Binder design against a bifunctional DNA primase/polymerase

The target is a bifunctional DNA primase/polymerase from Actinomycetes, possibly a single domain of it.

Target sequence: MAARTAFTTALAGFGEDASLPVAARLFAQAGVPVFPCAPGGKQPITAHGFHDATTSLGQVESWWRRFPAANIGMPTGVASGVVVVDVDVHGVNGYDAFRQARRAGLVNGWEALVRSPTGGLHVYYPAGGSEQPSWQAGRAGIDFRGDRGYISCRPHAASSTARRACIAWRR

Starting binder: MKDLFDKNFSDKEIIKVFLLRMRIIKMNAHGEKLSPEAQRMYDALLEAYREGDAKKFYERMEEADAYLKR

Predicted complex (target, then binder):
């Protein structure tokens, strides 16, 4: 039986038509702290940004009652147990760099793959014990989201389109 | 610090940075203890990154890459 991150556990609990409020509650229930972001965007709408992320079900329910269309923000790194390789295709082709990593045998070990609406990819890896700061490699089309970073997560996007986001589980 | 690699590295060097990052992700994901030497090299990379010192970061990256390929 393989160990799973809290993030992966929450994803396993999603129904095909989970709404943003339901998904936010499932993340919080699994121990993944969340915070609301602007609808259709990634800007935190909380007073202290991603630092307000919480697993408090009462707070999470209050936020998504007030802002039912808010995207789900999740701090990356030790706070959530995952780090994210963000493959971007806006004006660059991050898949060129990603394919080089694949050819080098470096892209295995992910917990989940989520396609972005623009055709890019978010690749979720378990966070380890060491600090992993966030950084950008914009000209390569790759961002890394780690400690002191966050990602705007859209787990319900798979249920709202004709094609689902690819969600893969560790074996 | 958000422009460290874009402002200071060639496209080829940025790919090397990304590949090194992937190796670090794999090391951390396994939960295995790093050897003392590997830990020192990782800490030195973090120090250079936090300082925003691209030249120092590149030197540390080359050392780490050589070590990890042994």
């Amino acid at each position: 039986m393989a160990a799973r991150t809290a993030f992966t556990t929450a994803l396993a609990g999603f129904g095909e038509d989970a709404s943003l409020p339901v998904a936010a509650r499932l993340f919080a229930q699994a121990g993944v702290p969340v915070f609301p972001c602007a609808p259709g965007g990634k800007q935190p709408i909380t007073a202290h940004g991603f630092h307000d992320a919480t697993t408090s079900l009462g707070q999470v329910e209050s936020w998504w009652r007030r802002f039912p269309a808010a995207n789900i923000g999740m701090p990356t790194g030790v706070a959530s147990g995952v780090v994210v390789v963000d493959v971007d295709v806006h004006g660059v082709n991050g898949y060129d760099a990603f394919r080089q990593a694949r050819r080098a045998g470096l892209v295995n070990g992910w917990e989940a793959l989520v396609r972005s609406p623009t055709g890019g990819l978010h690749v979720y890896y378990p966070a380890g014990g060491s600090e992993q700061p966030s950084w950008q490699a914009g000209r390569a089309g790759i961002d890394f989201r780690g400690d002191r970073g966050y990602i705007s997560c859209r787990p319900h996007a798979a249920s709202s389109t004709a094609r689902r986001a690819c969600i893969a589980w560790r074996r | 610090m958000k422009d460290l690699f874009d402002k200071n590295f060639s496209d080829k060097e940025i790919i090397k940075v990304f590949l090194l990052r992937m190796r670090i992700i794999k090391m951390n994901a396994h939960g295995e203890k790093l050897s003392p030497e590997a830990q020192r090299m990782y800490d030195a990379l973090l120090e250079a990154y936090r300082e925003g010192d691209a030249k120092k970061f590149y030197e540390r990256m080359e050392e780490a890459d050589a070590y990890l390929k042994r």

All structures and binding effects described here are computed, not measured.

1. If I change the binder's aspartate 6 to tryptophan and isoleucine 24 to alanine, does binding go down? Yes, predicted binding drops, so the parent sequence, the best design so far, stays. In helix 1, Asp6 hydrogen-bonds to the backbone of target Gly138 and Arg139. Trp6 trades those side-chain bonds for contacts with target Trp135 and Gln136, while binder Phe5 leaves Trp135. Ala24, in helix 2, loses a faint contact with target Gln132. Either change could be responsible.

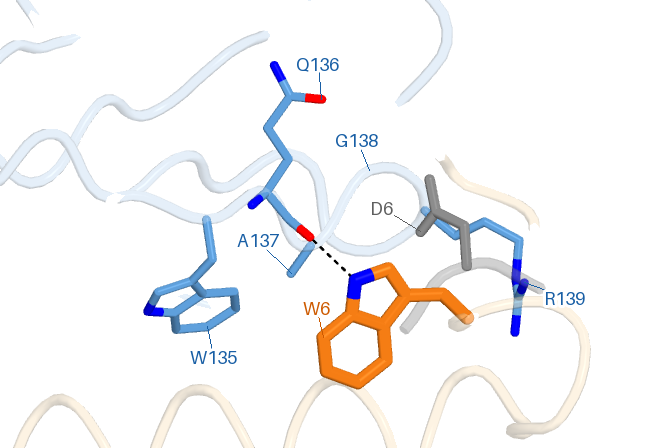
Aspartate 6 to tryptophan, with the old side chain gray, the new one orange and target residues Trp135 through Arg139 blue. Throughout, dashed lines are the polar contacts of just the one model drawn; the description keeps to bonds found in a majority of the models.

2. What does changing lysine 2 to asparagine do to binding? It greatly impairs predicted binding and is discarded. Lys2 sits in a loop and only grazes target Gln136, yet the variant cannot be placed reliably on the target. So light a contact does not explain the loss.

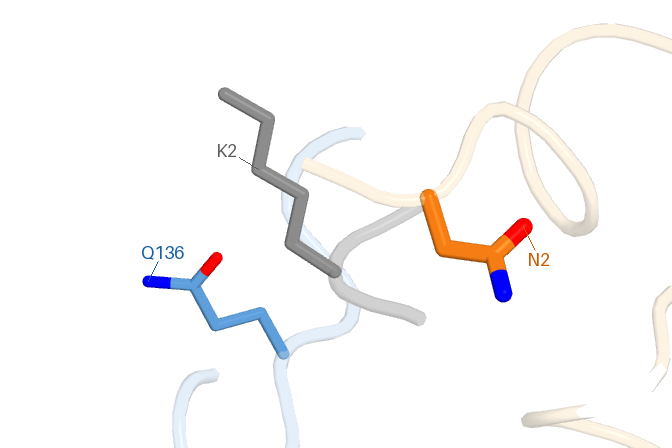
Lysine 2 to asparagine, beside target Gln136.

3. Say we change aspartate 6 to asparagine and methionine 22 to valine. Gain, loss, or no real difference? A large predicted loss, with no dependable binding arrangement, so neither is kept. Met22, in helix 2, rests against target Leu106, Val107 and Tyr125, which the shorter valine may struggle to reach. Asn6 removes a negative charge near target Arg139, which could also hurt.

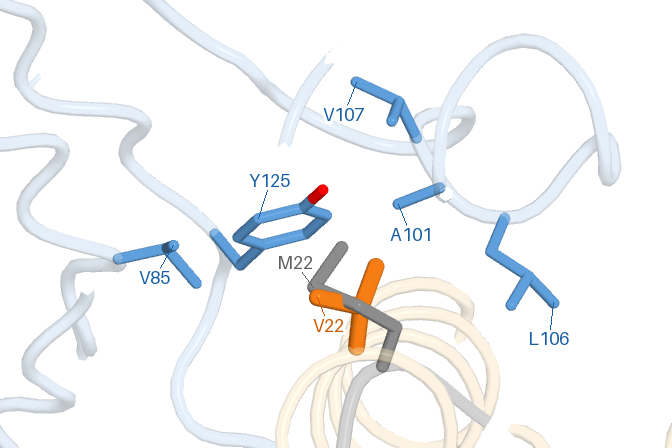
Methionine 22 to valine, with target Leu106, Val107 and Tyr125.

4. If I change serine 10 to aspartate and phenylalanine 18 to leucine, does binding go down? Yes, it is predicted to fall, and the parent sequence stands. Loop position 10 just brushes target Arg139 either way. Phe18, in helix 2, nestles among target Val85, Ala97, Phe98, Ala101 and Ile142, whereas Leu18 meets only Trp135 and Ile142. Leucine probably underfills this hydrophobic pocket, though binder Asp6 also loses hydrogen bonds.

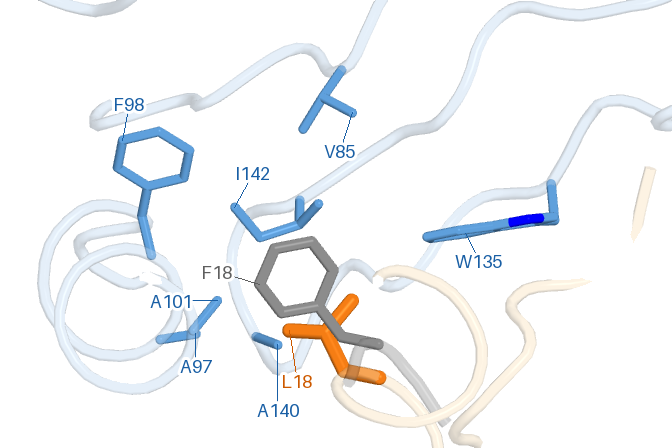
Phenylalanine 18 to leucine, among target Val85, Ala97, Phe98, Ala101, Trp135 and Ile142.

5. What happens to binding when we change serine 10 to arginine and asparagine 28 to leucine? Predicted binding suffers badly, and both are dropped. Asn28, in helix 2, hydrogen-bonds to target Ser130, which leucine's side chain cannot do. Arg10 might also repel target Arg139. The variant's placement is too uncertain to check either idea.

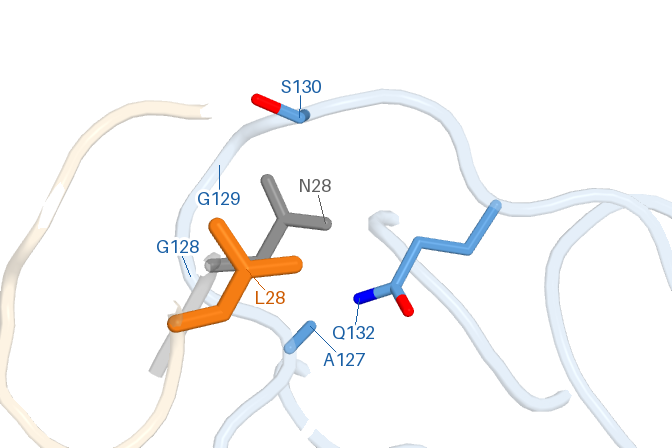
Asparagine 28 to leucine, near target Gly128, Ser130 and Gln132.

6. Say we change phenylalanine 5 to asparagine and leucine 19 to tyrosine. Gain, loss, or neither? A large computed loss, with no trustworthy complex, so the parent sequence stays. Phe5, in helix 1, lies against target Trp135, and a small polar residue is likely a poor substitute. Leu19, in helix 2, touches target Ala101 and Leu106, where tyrosine's hydroxyl might fit awkwardly. The effects cannot be separated.

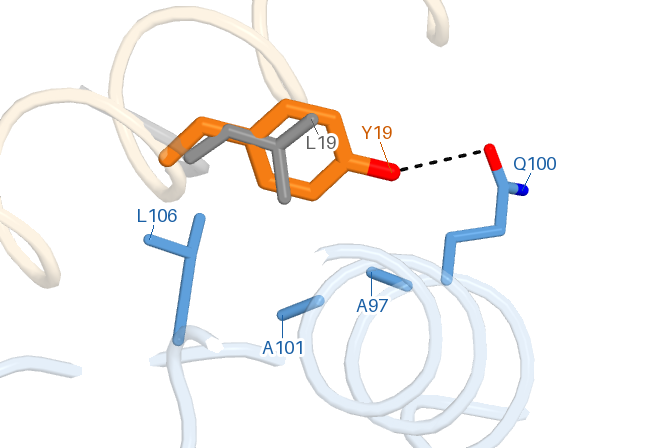
Leucine 19 to tyrosine, with target Ala97, Gln100, Ala101 and Leu106.

7. If I change lysine 2 to asparagine and aspartate 6 to lysine, does binding go down? Yes, predicted binding falls steeply, and the pair is rejected. No clear binding position emerges. Lys6 would bring positive charge toward target Arg139, but Asn2 alone causes a large loss in step 2, so repulsion need not be the cause.

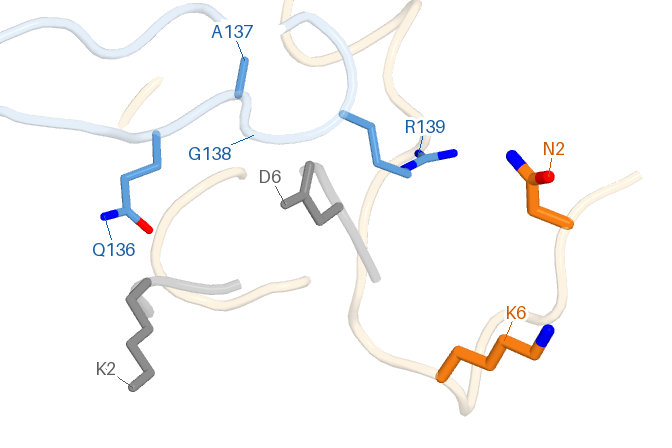
Aspartate 6 to lysine and lysine 2 to asparagine, overlaid on the parent's pose beside target Gln136 through Arg139.

8. How does changing leucine 34 to proline and alanine 66 to glutamate affect binding? It impairs modelled binding, and neither is kept. Position 34, in a loop, and position 66, in helix 4, make no lasting target contact before or after. Contacts shift elsewhere, with binder Phe5 leaving target Trp135 and binder Ile14 leaving target Arg139, which suggests an indirect effect on the binder's shape.

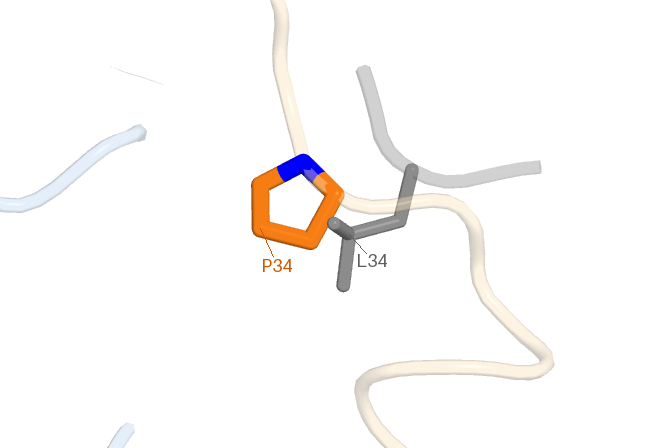
Leucine 34 to proline, with the old binder overlaid on the new pose and no target residue near enough to draw.

9. Say we change phenylalanine 9 to leucine and leucine 19 to phenylalanine. Gain, loss, or no real difference? A predicted gain, and both enter the parent sequence. Loop residue 9 keeps its backbone hydrogen bond to target Arg139. Phe19 retains leucine's contacts with target Ala101 and Leu106 and extends to Gln100 and Ala104. The ring's wider coverage may help, but so may Leu9.

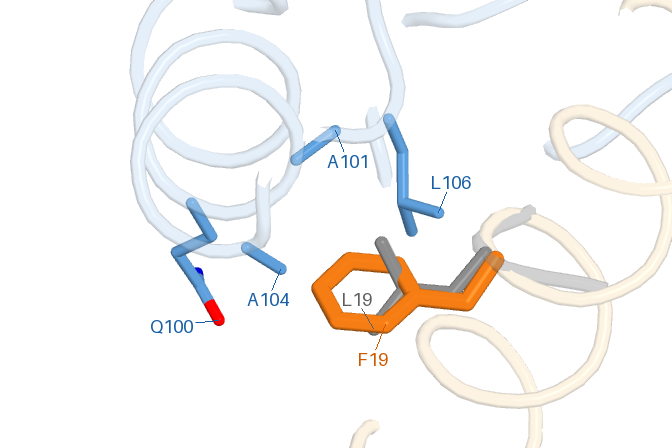
Leucine 19 to phenylalanine, against target Gln100, Ala101, Ala104 and Leu106.

10. If I change tyrosine 49 to phenylalanine and glutamate 63 to lysine, does binding go down? No, predicted binding goes up, and both carry forward. In helix 3, Phe49 gives up tyrosine's hydrogen bond to the backbone of target Ser134, stays on Trp135 and adds Pro133. A plain ring may suit these largely nonpolar neighbours. Position 63, in helix 4, remains off the interface, though it could contribute indirectly.

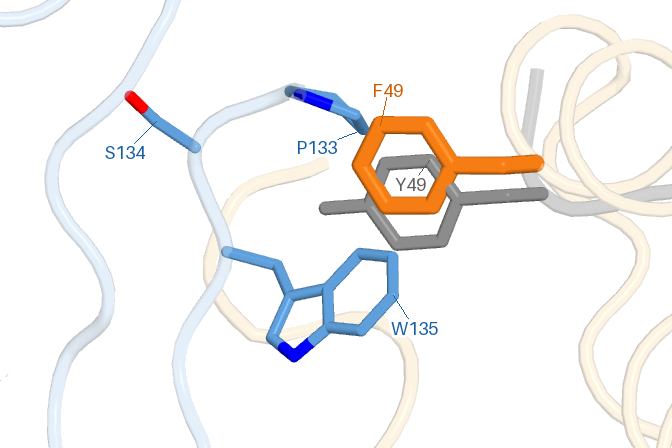
Tyrosine 49 to phenylalanine, beside target Pro133, Ser134 and Trp135.

11. What does changing leucine 9 to phenylalanine and phenylalanine 19 to leucine do to binding? It weakens predicted binding, so Leu9 and Phe19 stay. Residue 9 holds its backbone bond, while Leu19 loses touch with target Gln100 and Ala104. This reversal supports step 9, again without showing which change matters.

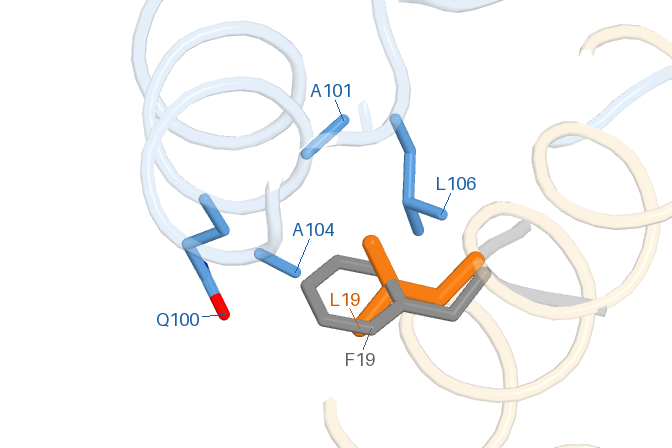
Phenylalanine 19 to leucine, with target Gln100, Ala101, Ala104 and Leu106.

12. Say we change arginine 21 to methionine. Gain, loss, or neither? A computed gain, and Met21 joins the parent sequence. Arg21, in helix 2, hydrogen-bonds to the backbone of target Pro133 and lies against Trp135 and Phe144. Met21 keeps only the Trp135 contact. A neutral, flexible side chain probably costs less to bury beside these rings than a charged one. Binder Asp6 also gains contact with target Ala137.

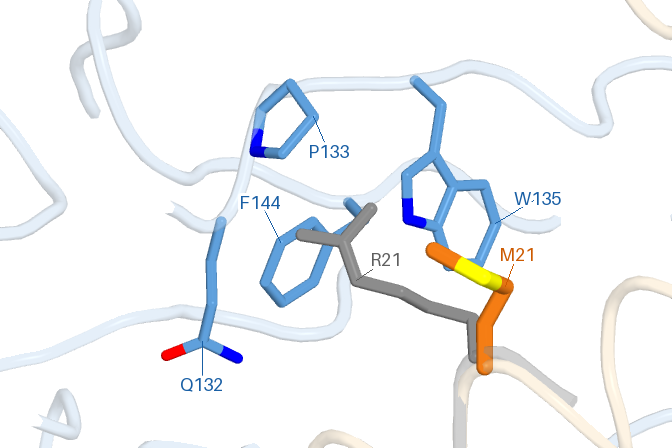
Arginine 21 to methionine, among target Gln132, Pro133, Trp135 and Phe144.

13. If I change lysine 26 to alanine and histidine 30 to asparagine, does binding go down? No, it is predicted to rise, and both helix 2 changes are kept. Lys26 touches target Leu106 and bonds to the Gly105 backbone, whereas Ala26 sits against target Asn108. His30 only skims target Gly109, whereas Asn30 hydrogen-bonds to Asn108. Together, the smaller side chains may fit this target loop more closely.

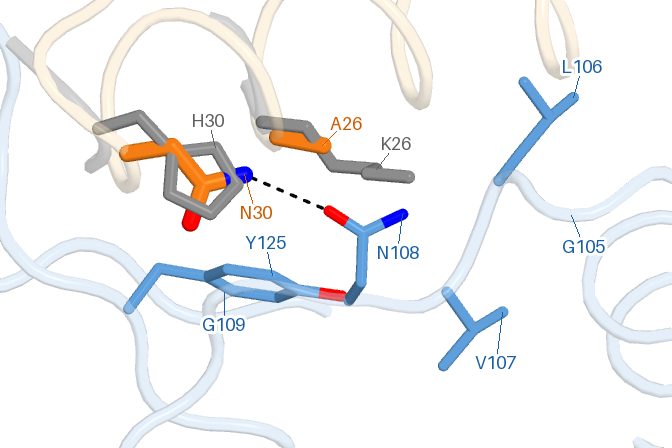
Lysine 26 to alanine and histidine 30 to asparagine, along target Gly105 through Gly109.

14. What happens when we change alanine 26 to glutamate and leucine 46 to isoleucine? Predicted binding is about the same, and the parent sequence is retained. Glu26 gains a hydrogen bond to target Asn108 as binder Asn30 loses its own. In helix 3, Ile46 keeps leucine's contact with target Pro133 but not Glu131. The gains and losses may roughly cancel.

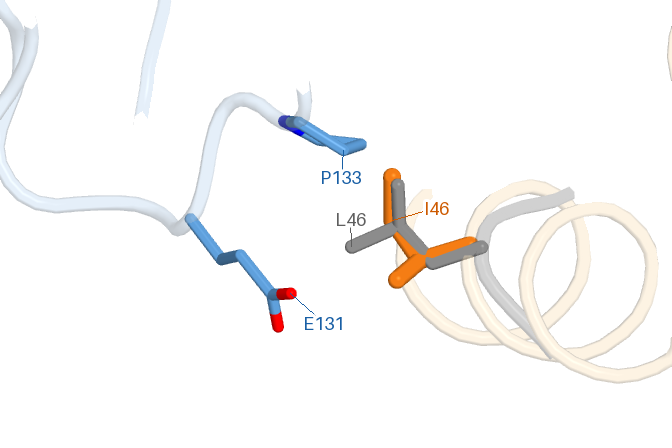
Leucine 46 to isoleucine, beside target Glu131 and Pro133.

15. Say we change methionine 21 to glutamate and methionine 22 to aspartate. Gain, loss, or no real difference? A large predicted loss, with no reliable placement, so both methionines stay. Met21 lies on target Trp135, and Met22 now meets target Val85 and Val107. Stripping water from two carboxylates against this hydrophobic surface is likely costly, though each one's share is unknown.

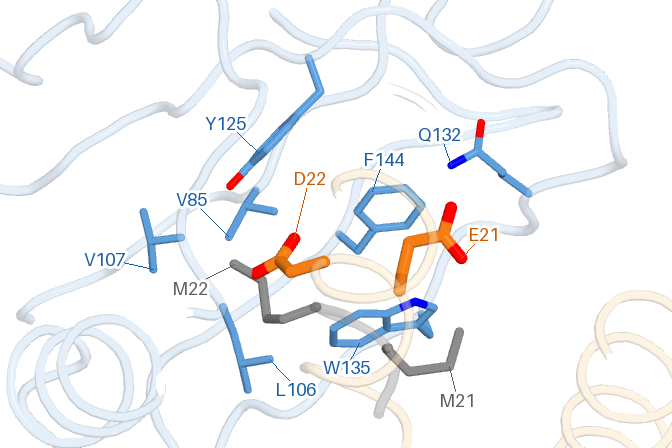
Methionine 21 to glutamate and methionine 22 to aspartate, overlaid on the parent's pose near target Val85, Val107 and Trp135.

16. If I change lysine 2 to histidine and phenylalanine 19 to asparagine, does binding go down? No, predicted binding holds roughly steady, and the parent sequence stays. His2 keeps the backbone-to-backbone hydrogen bond that Lys2 now makes with target Gln136, but loses contact with Ser134. Asn19 leaves target Ala101 and Ala104, still touches Leu106 and hydrogen-bonds to Gln100. That bond may offset the lost packing, so a ring here appears optional.

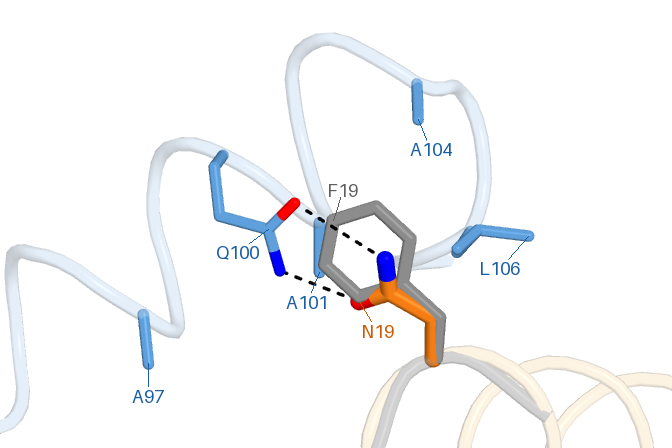
Phenylalanine 19 to asparagine, with target Gln100, Ala101, Ala104 and Leu106.

The best design comes from step 13 and is predicted to bind far better than the start. It carries Leu9, Phe19, Met21, Ala26, Asn30, Phe49 and Lys63.

Final binder: MKDLFDKNLSDKEIIKVFFLMMRIIAMNANGEKLSPEAQRMYDALLEAFREGDAKKFYERMEKADAYLKR

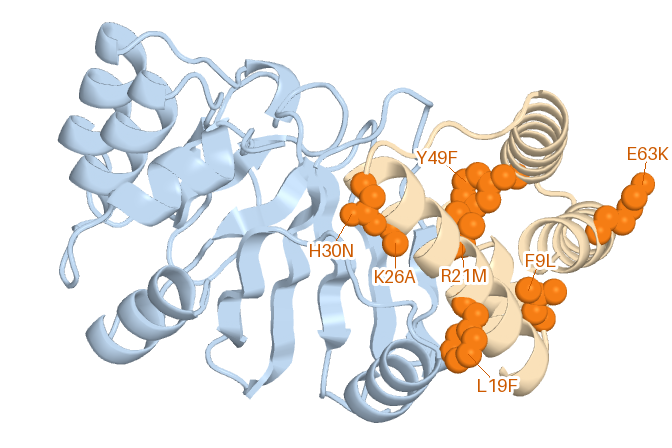
The final complex, with the target pale blue, the binder pale orange and side chains that differ from the start as orange spheres.

Against this target, the predictions favor a hydrophobic face on binder helix 2. It places a large ring at 18 by target Phe98 and Ile142, a neutral chain at 21 on target Trp135, and a long nonpolar chain at 22 by target Val85 and Val107. Binder Phe5 and Phe49 also cover Trp135. Met21 is the only gain traced to a single change, so preferences drawn from pairs are less certain.

Around that core, the favored design has Asp6 bonding to the backbone of target Gly138 and Arg139, and compact Ala26 and Asn30 at target Asn108. Salt bridges from binder Asp11 to target Arg139 and binder Arg50 to target Glu131 are present but untested. Binder position 19 appears to accept either broad packing or a hydrogen bond. The predictions argue against charges at binder positions 21 and 22, asparagine at 2 and, more tentatively, replacing Phe5, Asp6 or Phe18.